# Designing a minibinder for an intein splicing region

The target is an intein N-terminal splicing region from Lachnospiraceae.

Target sequence: MAKKETLKVEKEKKVTTTKKETKEVQIYFQYGDREVNESDVNEKIKSALEEQGHKESIKTMDIYVKPEENAAYYVVNKTETGKVELF

Starting binder: GIKKLEVDVEPDPEDPGYVTIIITFIYDEFNKVTFRIYLPKSDAPRFLRTFMRNLRREIEKVEDPEVKRALREALEKARKLLLEFELKNN

Folding the sequences together gives this model.
Amino acid sequence: MAKKETLKVEKEKKVTTTKKETKEVQIYFQYGDREVNESDVNEKIKSALEEQGHKESIKTMDIYVKPEENAAYYVVNKTETGKVELF
Amino acid sequence: GIKKLEVDVEPDPEDPGYVTIIITFIYDEFNKVTFRIYLPKSDAPRFLRTFMRNLRREIEKVEDPEVKRALREALEKARKLLLEFELKNN
């Protein structure tokens, strides 16, 4: 009986993830022959923040995109800074 | 969803051969994401044209009328910015 809660949690996460397939706006930034989806940049930044131990909700992101450097520099909630690869 | 999508173009204060294209996604009073994209001046028209094509496609797909309006306003602003940029640099 002690294992039912683990299975329930996994199923709820899977169902929640699946139901997020609503029509979201897809915005792309193109640089020459390359492009990046704005949401992919956001997800890279969220992953970087998670790795740094960021636990607060994200309210603002200021993202400085430098395609020639293959880099996006970020400032989250005006305090957390970092850098992710663009492509 | 998106309440407002703001678009602007500014000269780079340190390098006159570059511009910054600023795209701001506003979700509510407290939640926004701002992209500042640094490009050579010569690349700005193509970037804006591609961005406008992207917006036109999303406007056709989006069902929420508030989001659709926000995208249409951004499209109109991008069109004006492109025309202004091309007039000054042709």
């Amino acid at each position: 009986m002690a294992k039912k809660e683990t299975l329930k949690v996994e199923k709820e996460k899977k169902v929640t993830t699946t139901k997020k397939e609503t029509k979201e706006v897809q915005i792309y930034f193109q640089y020459g022959d390359r492009e990046v989806n704005e949401s992919d940049v956001n997800e890279k930044i969220k992953s970087a923040l998670e790795e740094q131990g960021h636990k607060e909700s994200i309210k603002t992101m200021d993202i400085y995109v430098k395609p020639e450097e293959n880099a996006a520099y970020y400032v989250v909630n005006k305090t957390e800074t970092g850098k992710v690869e663009l492509f | 969803g998106i309440k407002k999508l703001e678009v602007d173009v500014e000269p780079d204060p340190e390098d006159p051969g570059y511009v910054t294209i600023i795209i701001t996604f506003i979700y509510d009073e407290f939640n926004k994401v701002t992209f500042r994209i640094y490009l050579p001046k010569s690349d700005a028209p193509r970037f804006l044209r591609t961005f406008m094509r992207n917006l036109r496609r999303e406007i056709e797909k989006v069902e929420d009328p508030e989001v659709k309006r926000a995208l249409r306003e951004a499209l109109e602003k991008a069109r004006k910015l492109l025309l202004e940029f091309e007039l000054k640099n042709n």

The structures and all effects on binding described here are computer predictions, not measurements.

## The third strand and first helix

Against the target, R36Y with N54Q makes for a better predicted binder, which becomes the parent. On the binder's third strand, R36 forms a salt bridge with target D62. Tyrosine instead hydrogen-bonds to D62 and lies against it, keeping the contact with target Y64 and the backbone pairing with I63 and V65. In the binder's first helix, Q54 keeps the hydrogen bond to target Y28's backbone and leans on that residue, but loses the bond to Q26. Either mutation could supply the gain.

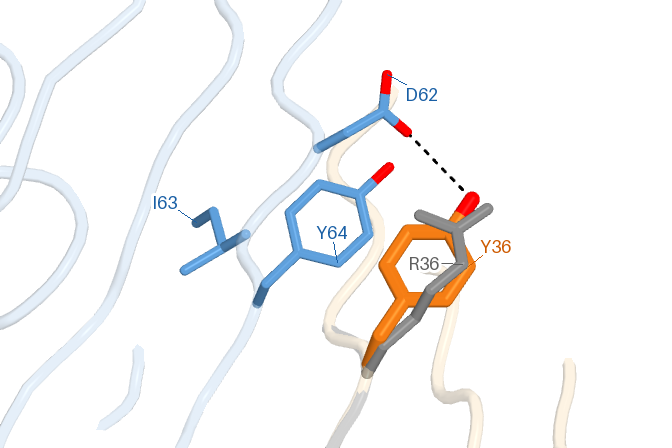
R36Y beside target D62, I63 and Y64, with the old side chain gray, the new one orange and the target blue. Here and below, any dashes link polar atoms that lie close in one sampled model; the text follows the consensus of the predictions, so the two can differ.

If the parent is edited by I37E and E63D, it is expected to bind about as strongly, so neither is kept. Binder I37 rests against target F29 and V65, whereas glutamate reaches Y31 and hydrogen-bonds to it, perhaps offsetting the lost nonpolar contact. Binder loop position 63 has no lasting contact either way.

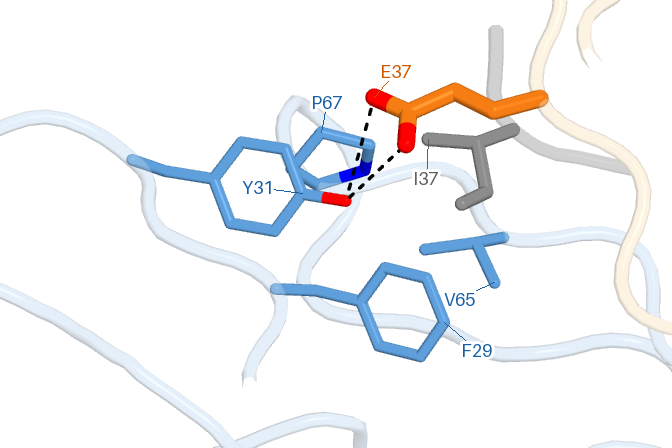
I37E with target F29, Y31, V65 and P67.

The variant carrying Y38R, E58D and V62I has higher predicted affinity and becomes the parent. Binder position 38 gives up its contacts with target Y64 and K66 but stays backbone-paired with V65. The shorter D58 still touches target V25 and bonds to the Q26 backbone, while loop residue I62 makes no steady contact here. Binder I23 now meets target I27, and binder F25 and L55 meet V25. Closer nonpolar packing may explain the gain, although other contacts are lost.

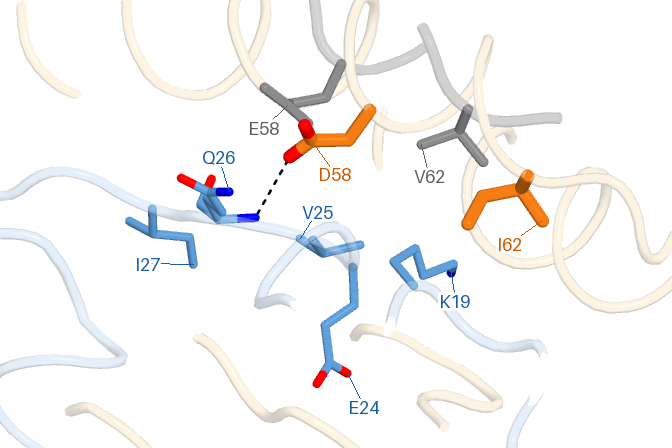
E58D and V62I with target K19, E24, V25, Q26 and I27.

Under K32S and F35N, modelled binding is better, and both are carried forward. Binder position 32 pairs with target K59 and M61 through its backbone, which serine does as well as lysine. F35 lies against target F29, E38 and I63; asparagine trades those contacts for a hydrogen bond to E38. An amide plausibly suits that carboxylate better than a phenyl ring does, though the mutations are not tested separately.

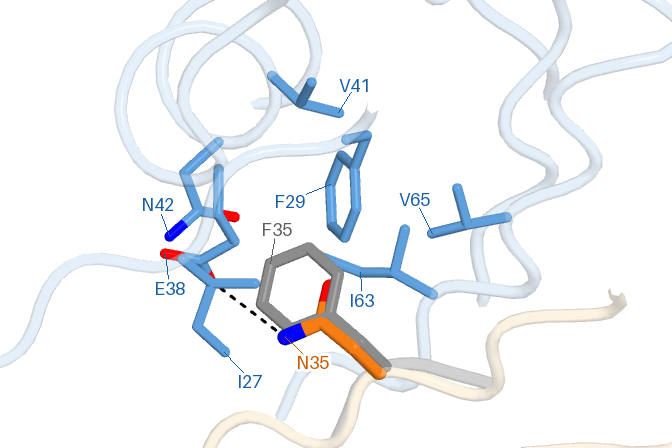
F35N among target I27, F29, E38, V41, N42, I63 and V65.

## Side chains across the sheet

Y18A, F25L and Y36F together seem not to matter for predicted binding, and the parent stays. On the binder's second strand, A18 loses the hydrogen bond to target E68, and L25 keeps only I27 from a patch that also includes K23, V25 and E38. F36 still covers target D62 and Y64 but has no hydroxyl to bond with D62. That bond looks dispensable, unless new contacts near target Y31 compensate.

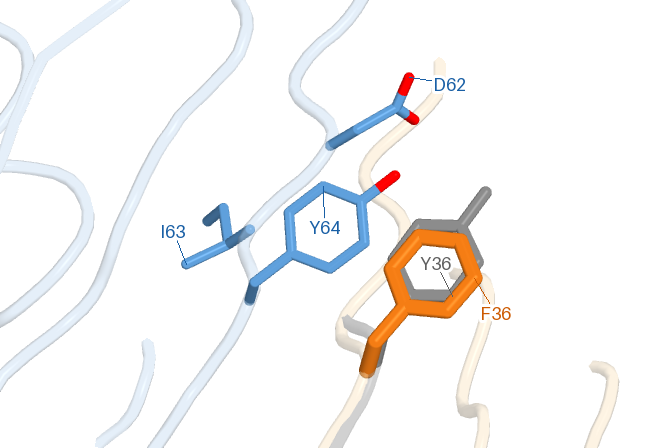
Y36F beside target D62, I63 and Y64.

Against the target, L5M with R38K makes for an essentially unchanged binder in the model and is not adopted. Both swaps are conservative. Methionine on the binder's first strand touches target V25 as leucine does, and K38 keeps the positive charge and the backbone pairing with target V65.

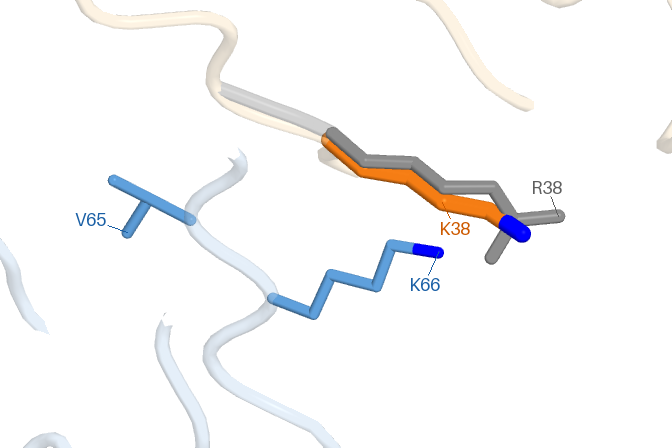
R38K beside target V65 and K66.

If the parent receives F25V, F30W and R38L, it is predicted to bind about as strongly, so it stays as it is. The binder's small V25 only grazes target I27 and E38, and loop position 30 remains at the fringe of target K59 and T60. L38 preserves the pairing with target V65, suggesting that this position needs no charge.

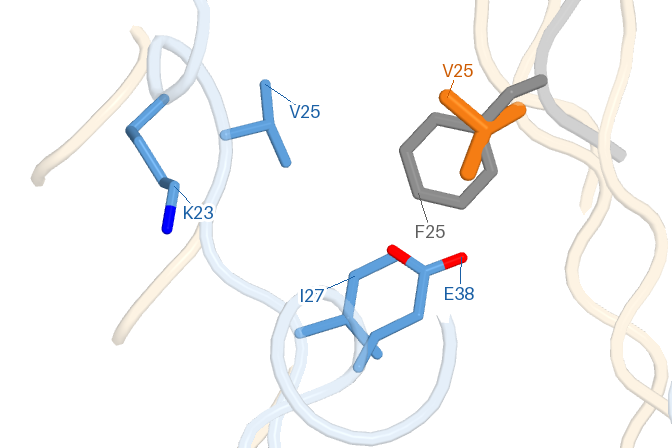
F25V with target K23, V25, I27 and E38.

The variant with F30Y and D58N has similar computed affinity and is set aside. Binder Y30 stays peripheral. In the parent, binder D58 also touches target E24; N58 loses that contact but retains V25 and the hydrogen bond to the Q26 backbone, which a neutral amide can readily make. Binder I2 and L5 lose contacts with target E24 and V25 without evident cost.

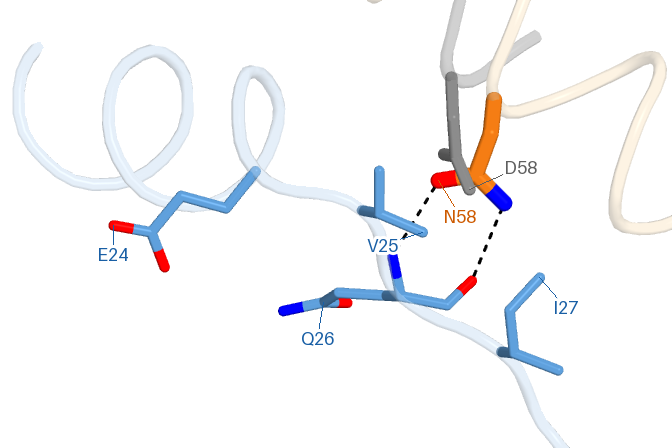
D58N with target E24, V25, Q26 and I27.

## The binder's N-terminus and the strand pairing

Under L5R and V33L, predicted binding is far worse, and both are discarded. Binder L5 sits against target V25, which the charged arginine hardly reaches. L33 contacts target M61 as valine does, though leucine is bulkier and generally less inclined to form strands. Binder I2 and F25 also lose target E24 and K23, respectively. Charge at a nonpolar site or crowding at 33 may be responsible, but the contacts alone do not account for so large a drop.

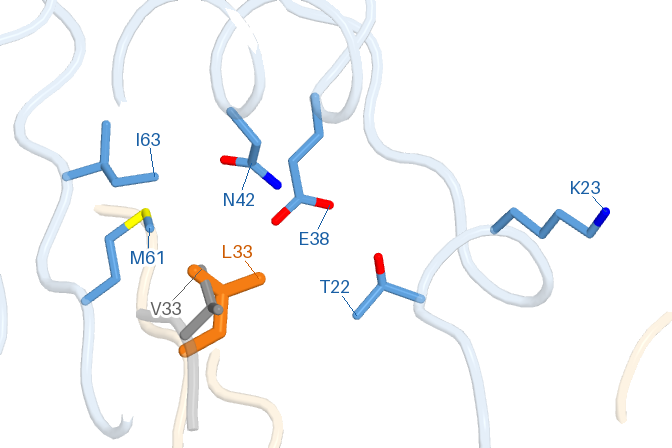
V33L among target T22, K23, E38, N42, M61 and I63.

Y27M, T34Y and Y36M together seem to hurt predicted binding severely, and the parent stays. The binder shifts on the target. Its T34 normally pairs with the backbone of target M61 and I63, but Y34 merely brushes I63. M36 touches target D62 yet loses Y64 and the pairing with I63 and V65, while binder position 27 loses a marginal contact with target K23. Disrupted strand pairing is the likely cause, though no single mutation can be blamed.

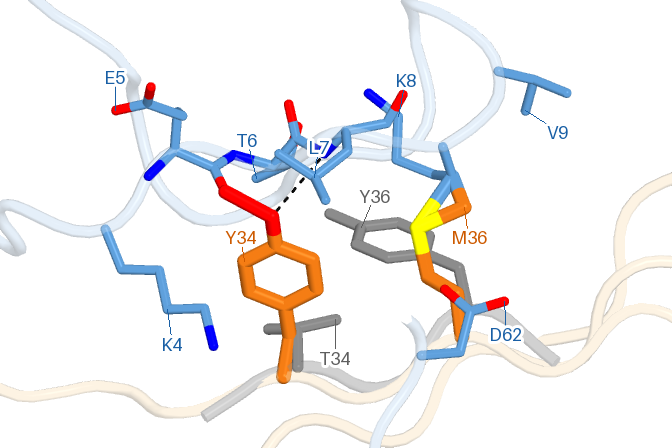
Y36M and T34Y, with the old binder laid onto the new pose, near target K4, E5, T6, L7, K8, V9 and D62.

Against the target, I2A with I37H makes for a worse predicted binder and is dropped. Binder I2 touches target E24 and V25 and bonds to E24 through its backbone; alanine barely reaches V25. H37 keeps target F29 and V65 and adds a hydrogen bond to Y31. Since position 37 accepts glutamate in an earlier variant, the lost bulk at 2 is a reasonable suspect, but histidine may also fit poorly.

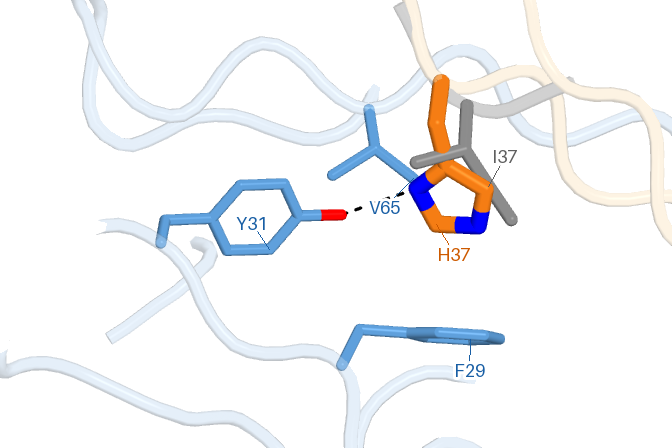
I37H with target F29, Y31 and V65.

If the parent is edited by L5V and Y18N, it is expected to bind less strongly, so neither is kept. The binder's shorter V5 no longer reaches target V25, and N18 loses target E68. Each contact also disappears in variants predicted to match the parent, so neither loss alone explains this result. Their combination may matter, as may repulsion from binder R38 now lying near target K66.

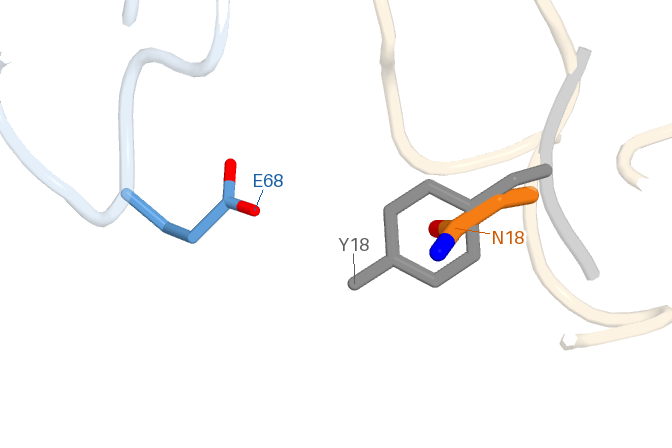
Y18N near target E68.

## The helix face and the ends of the third strand

The variant with Y27M, L39Y and Q54A has similar predicted affinity, leaving the parent in place. Binder Y39 keeps leucine's contact with target P67 and adds a hydrogen bond to the Q30 backbone. A54 still touches target Y28 but loses Q26, so a gain and a loss may cancel. Binder M27 again makes no lasting contact, and its tolerance here points toward positions 34 and 36 as the cause of the earlier shift.

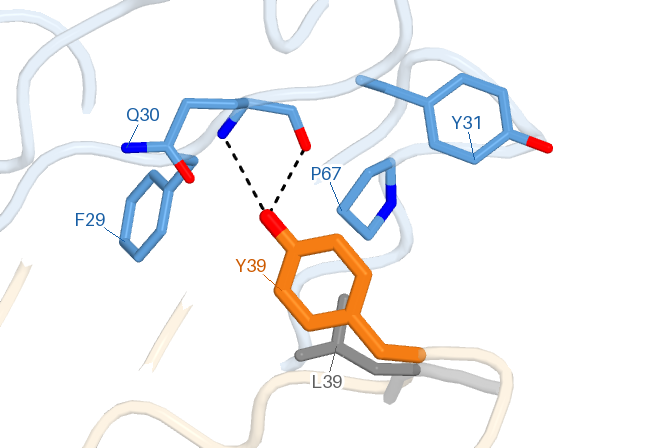
L39Y with target F29, Q30, Y31 and P67.

Under Y36W and F47M, modelled binding is essentially unaffected, and neither is retained. Tryptophan can do much of tyrosine's job: binder W36 hydrogen-bonds to target D62, lies against Y64 and preserves the strand pairing. In the helix, binder M47 contacts target F29 and Q30 in place of I27. Binder N35 loses its bond to target E38, so that bond may not be essential either.

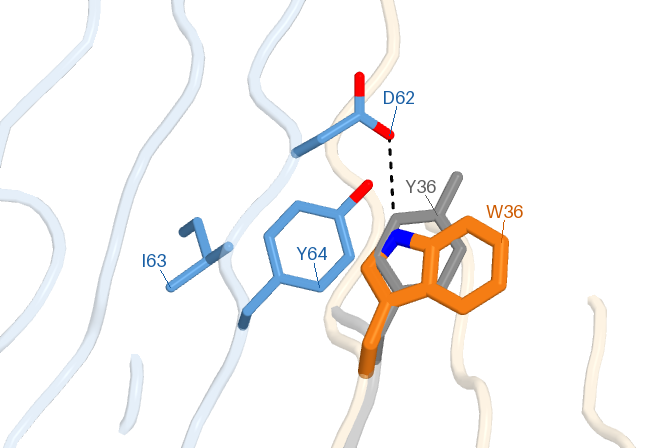
Y36W beside target D62, I63 and Y64.

N35F, Y36R and R38I together seem to hurt predicted binding and are discarded. The first two restore starting residues: binder F35 returns to target F29, E38 and I63, and R36 regains its salt bridge with D62. Binder I38 contacts target Y64 and K66, much as the original tyrosine does. The result fits the earlier gains at these positions without separating them, and shows that a salt bridge and added packing need not improve a prediction.

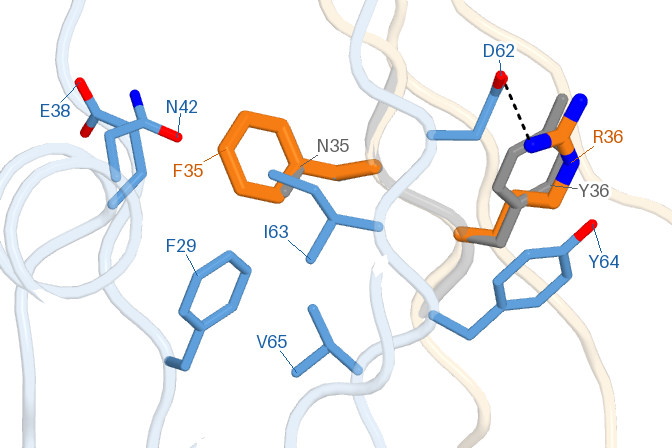
Y36R and N35F with target F29, E38, N42, D62, I63, Y64 and V65.

Against the target, F30V with N31D makes for a practically unchanged predicted binder, and the parent stays. Binder V30 only skims target K59 and T60. At the start of the third strand, binder D31 settles against target K59, but the opposite charges form no salt bridge.

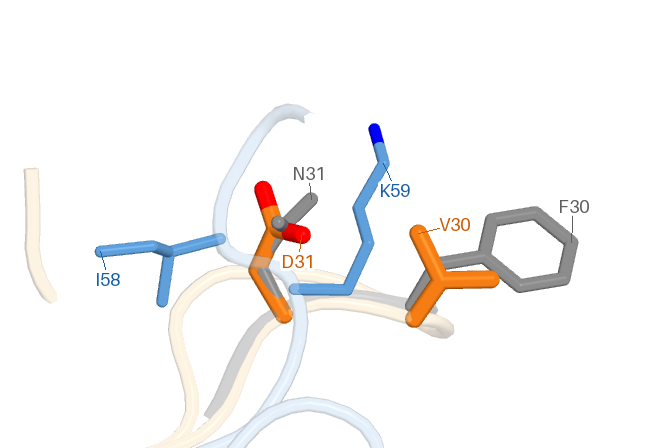
N31D and F30V near target I58 and K59.

## The whole interface

The best design carries K32S, F35N, R36Y, Y38R, N54Q, E58D and V62I. It is predicted to bind far better than the starting binder, with a confidently modelled interface.

Final binder: GIKKLEVDVEPDPEDPGYVTIIITFIYDEFNSVTNYIRLPKSDAPRFLRTFMRQLRRDIEKIEDPEVKRALREALEKARKLLLEFELKNN

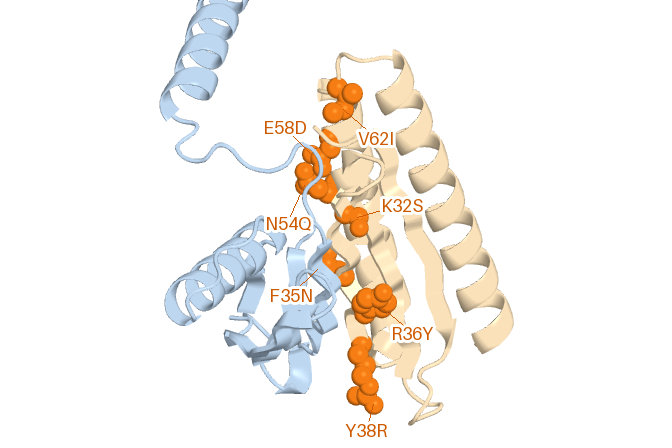
The final complex, with the target pale blue, the binder pale orange and side chains that differ from the start as orange spheres.

The predictions favor a binder whose positions 32, 34, 36 and 38 pair by their backbone with the target strand from K59 to V65. Along it, they favor keeping V33 and T34, with asparagine at 35 facing target E38 and an aromatic ring at 36 over target D62 and Y64. Position 38 accepts arginine, lysine or leucine.

They also favor nonpolar cover for target V25 and I27, supplied by binder I2, L5, I23, F25, F47, F51, L55 and L71, with aspartate or asparagine at 58 bonding to the target Q26 backbone. Methionine serves at 5, while 25, 30 and 47 tolerate some variation.

Judging from combined mutations, the changes to avoid are shrinking binder position 2 or 5, putting charge at 5, enlarging 33 or 34, and giving up the ring at 36. Above all, the predictions favor keeping the strand pairing intact.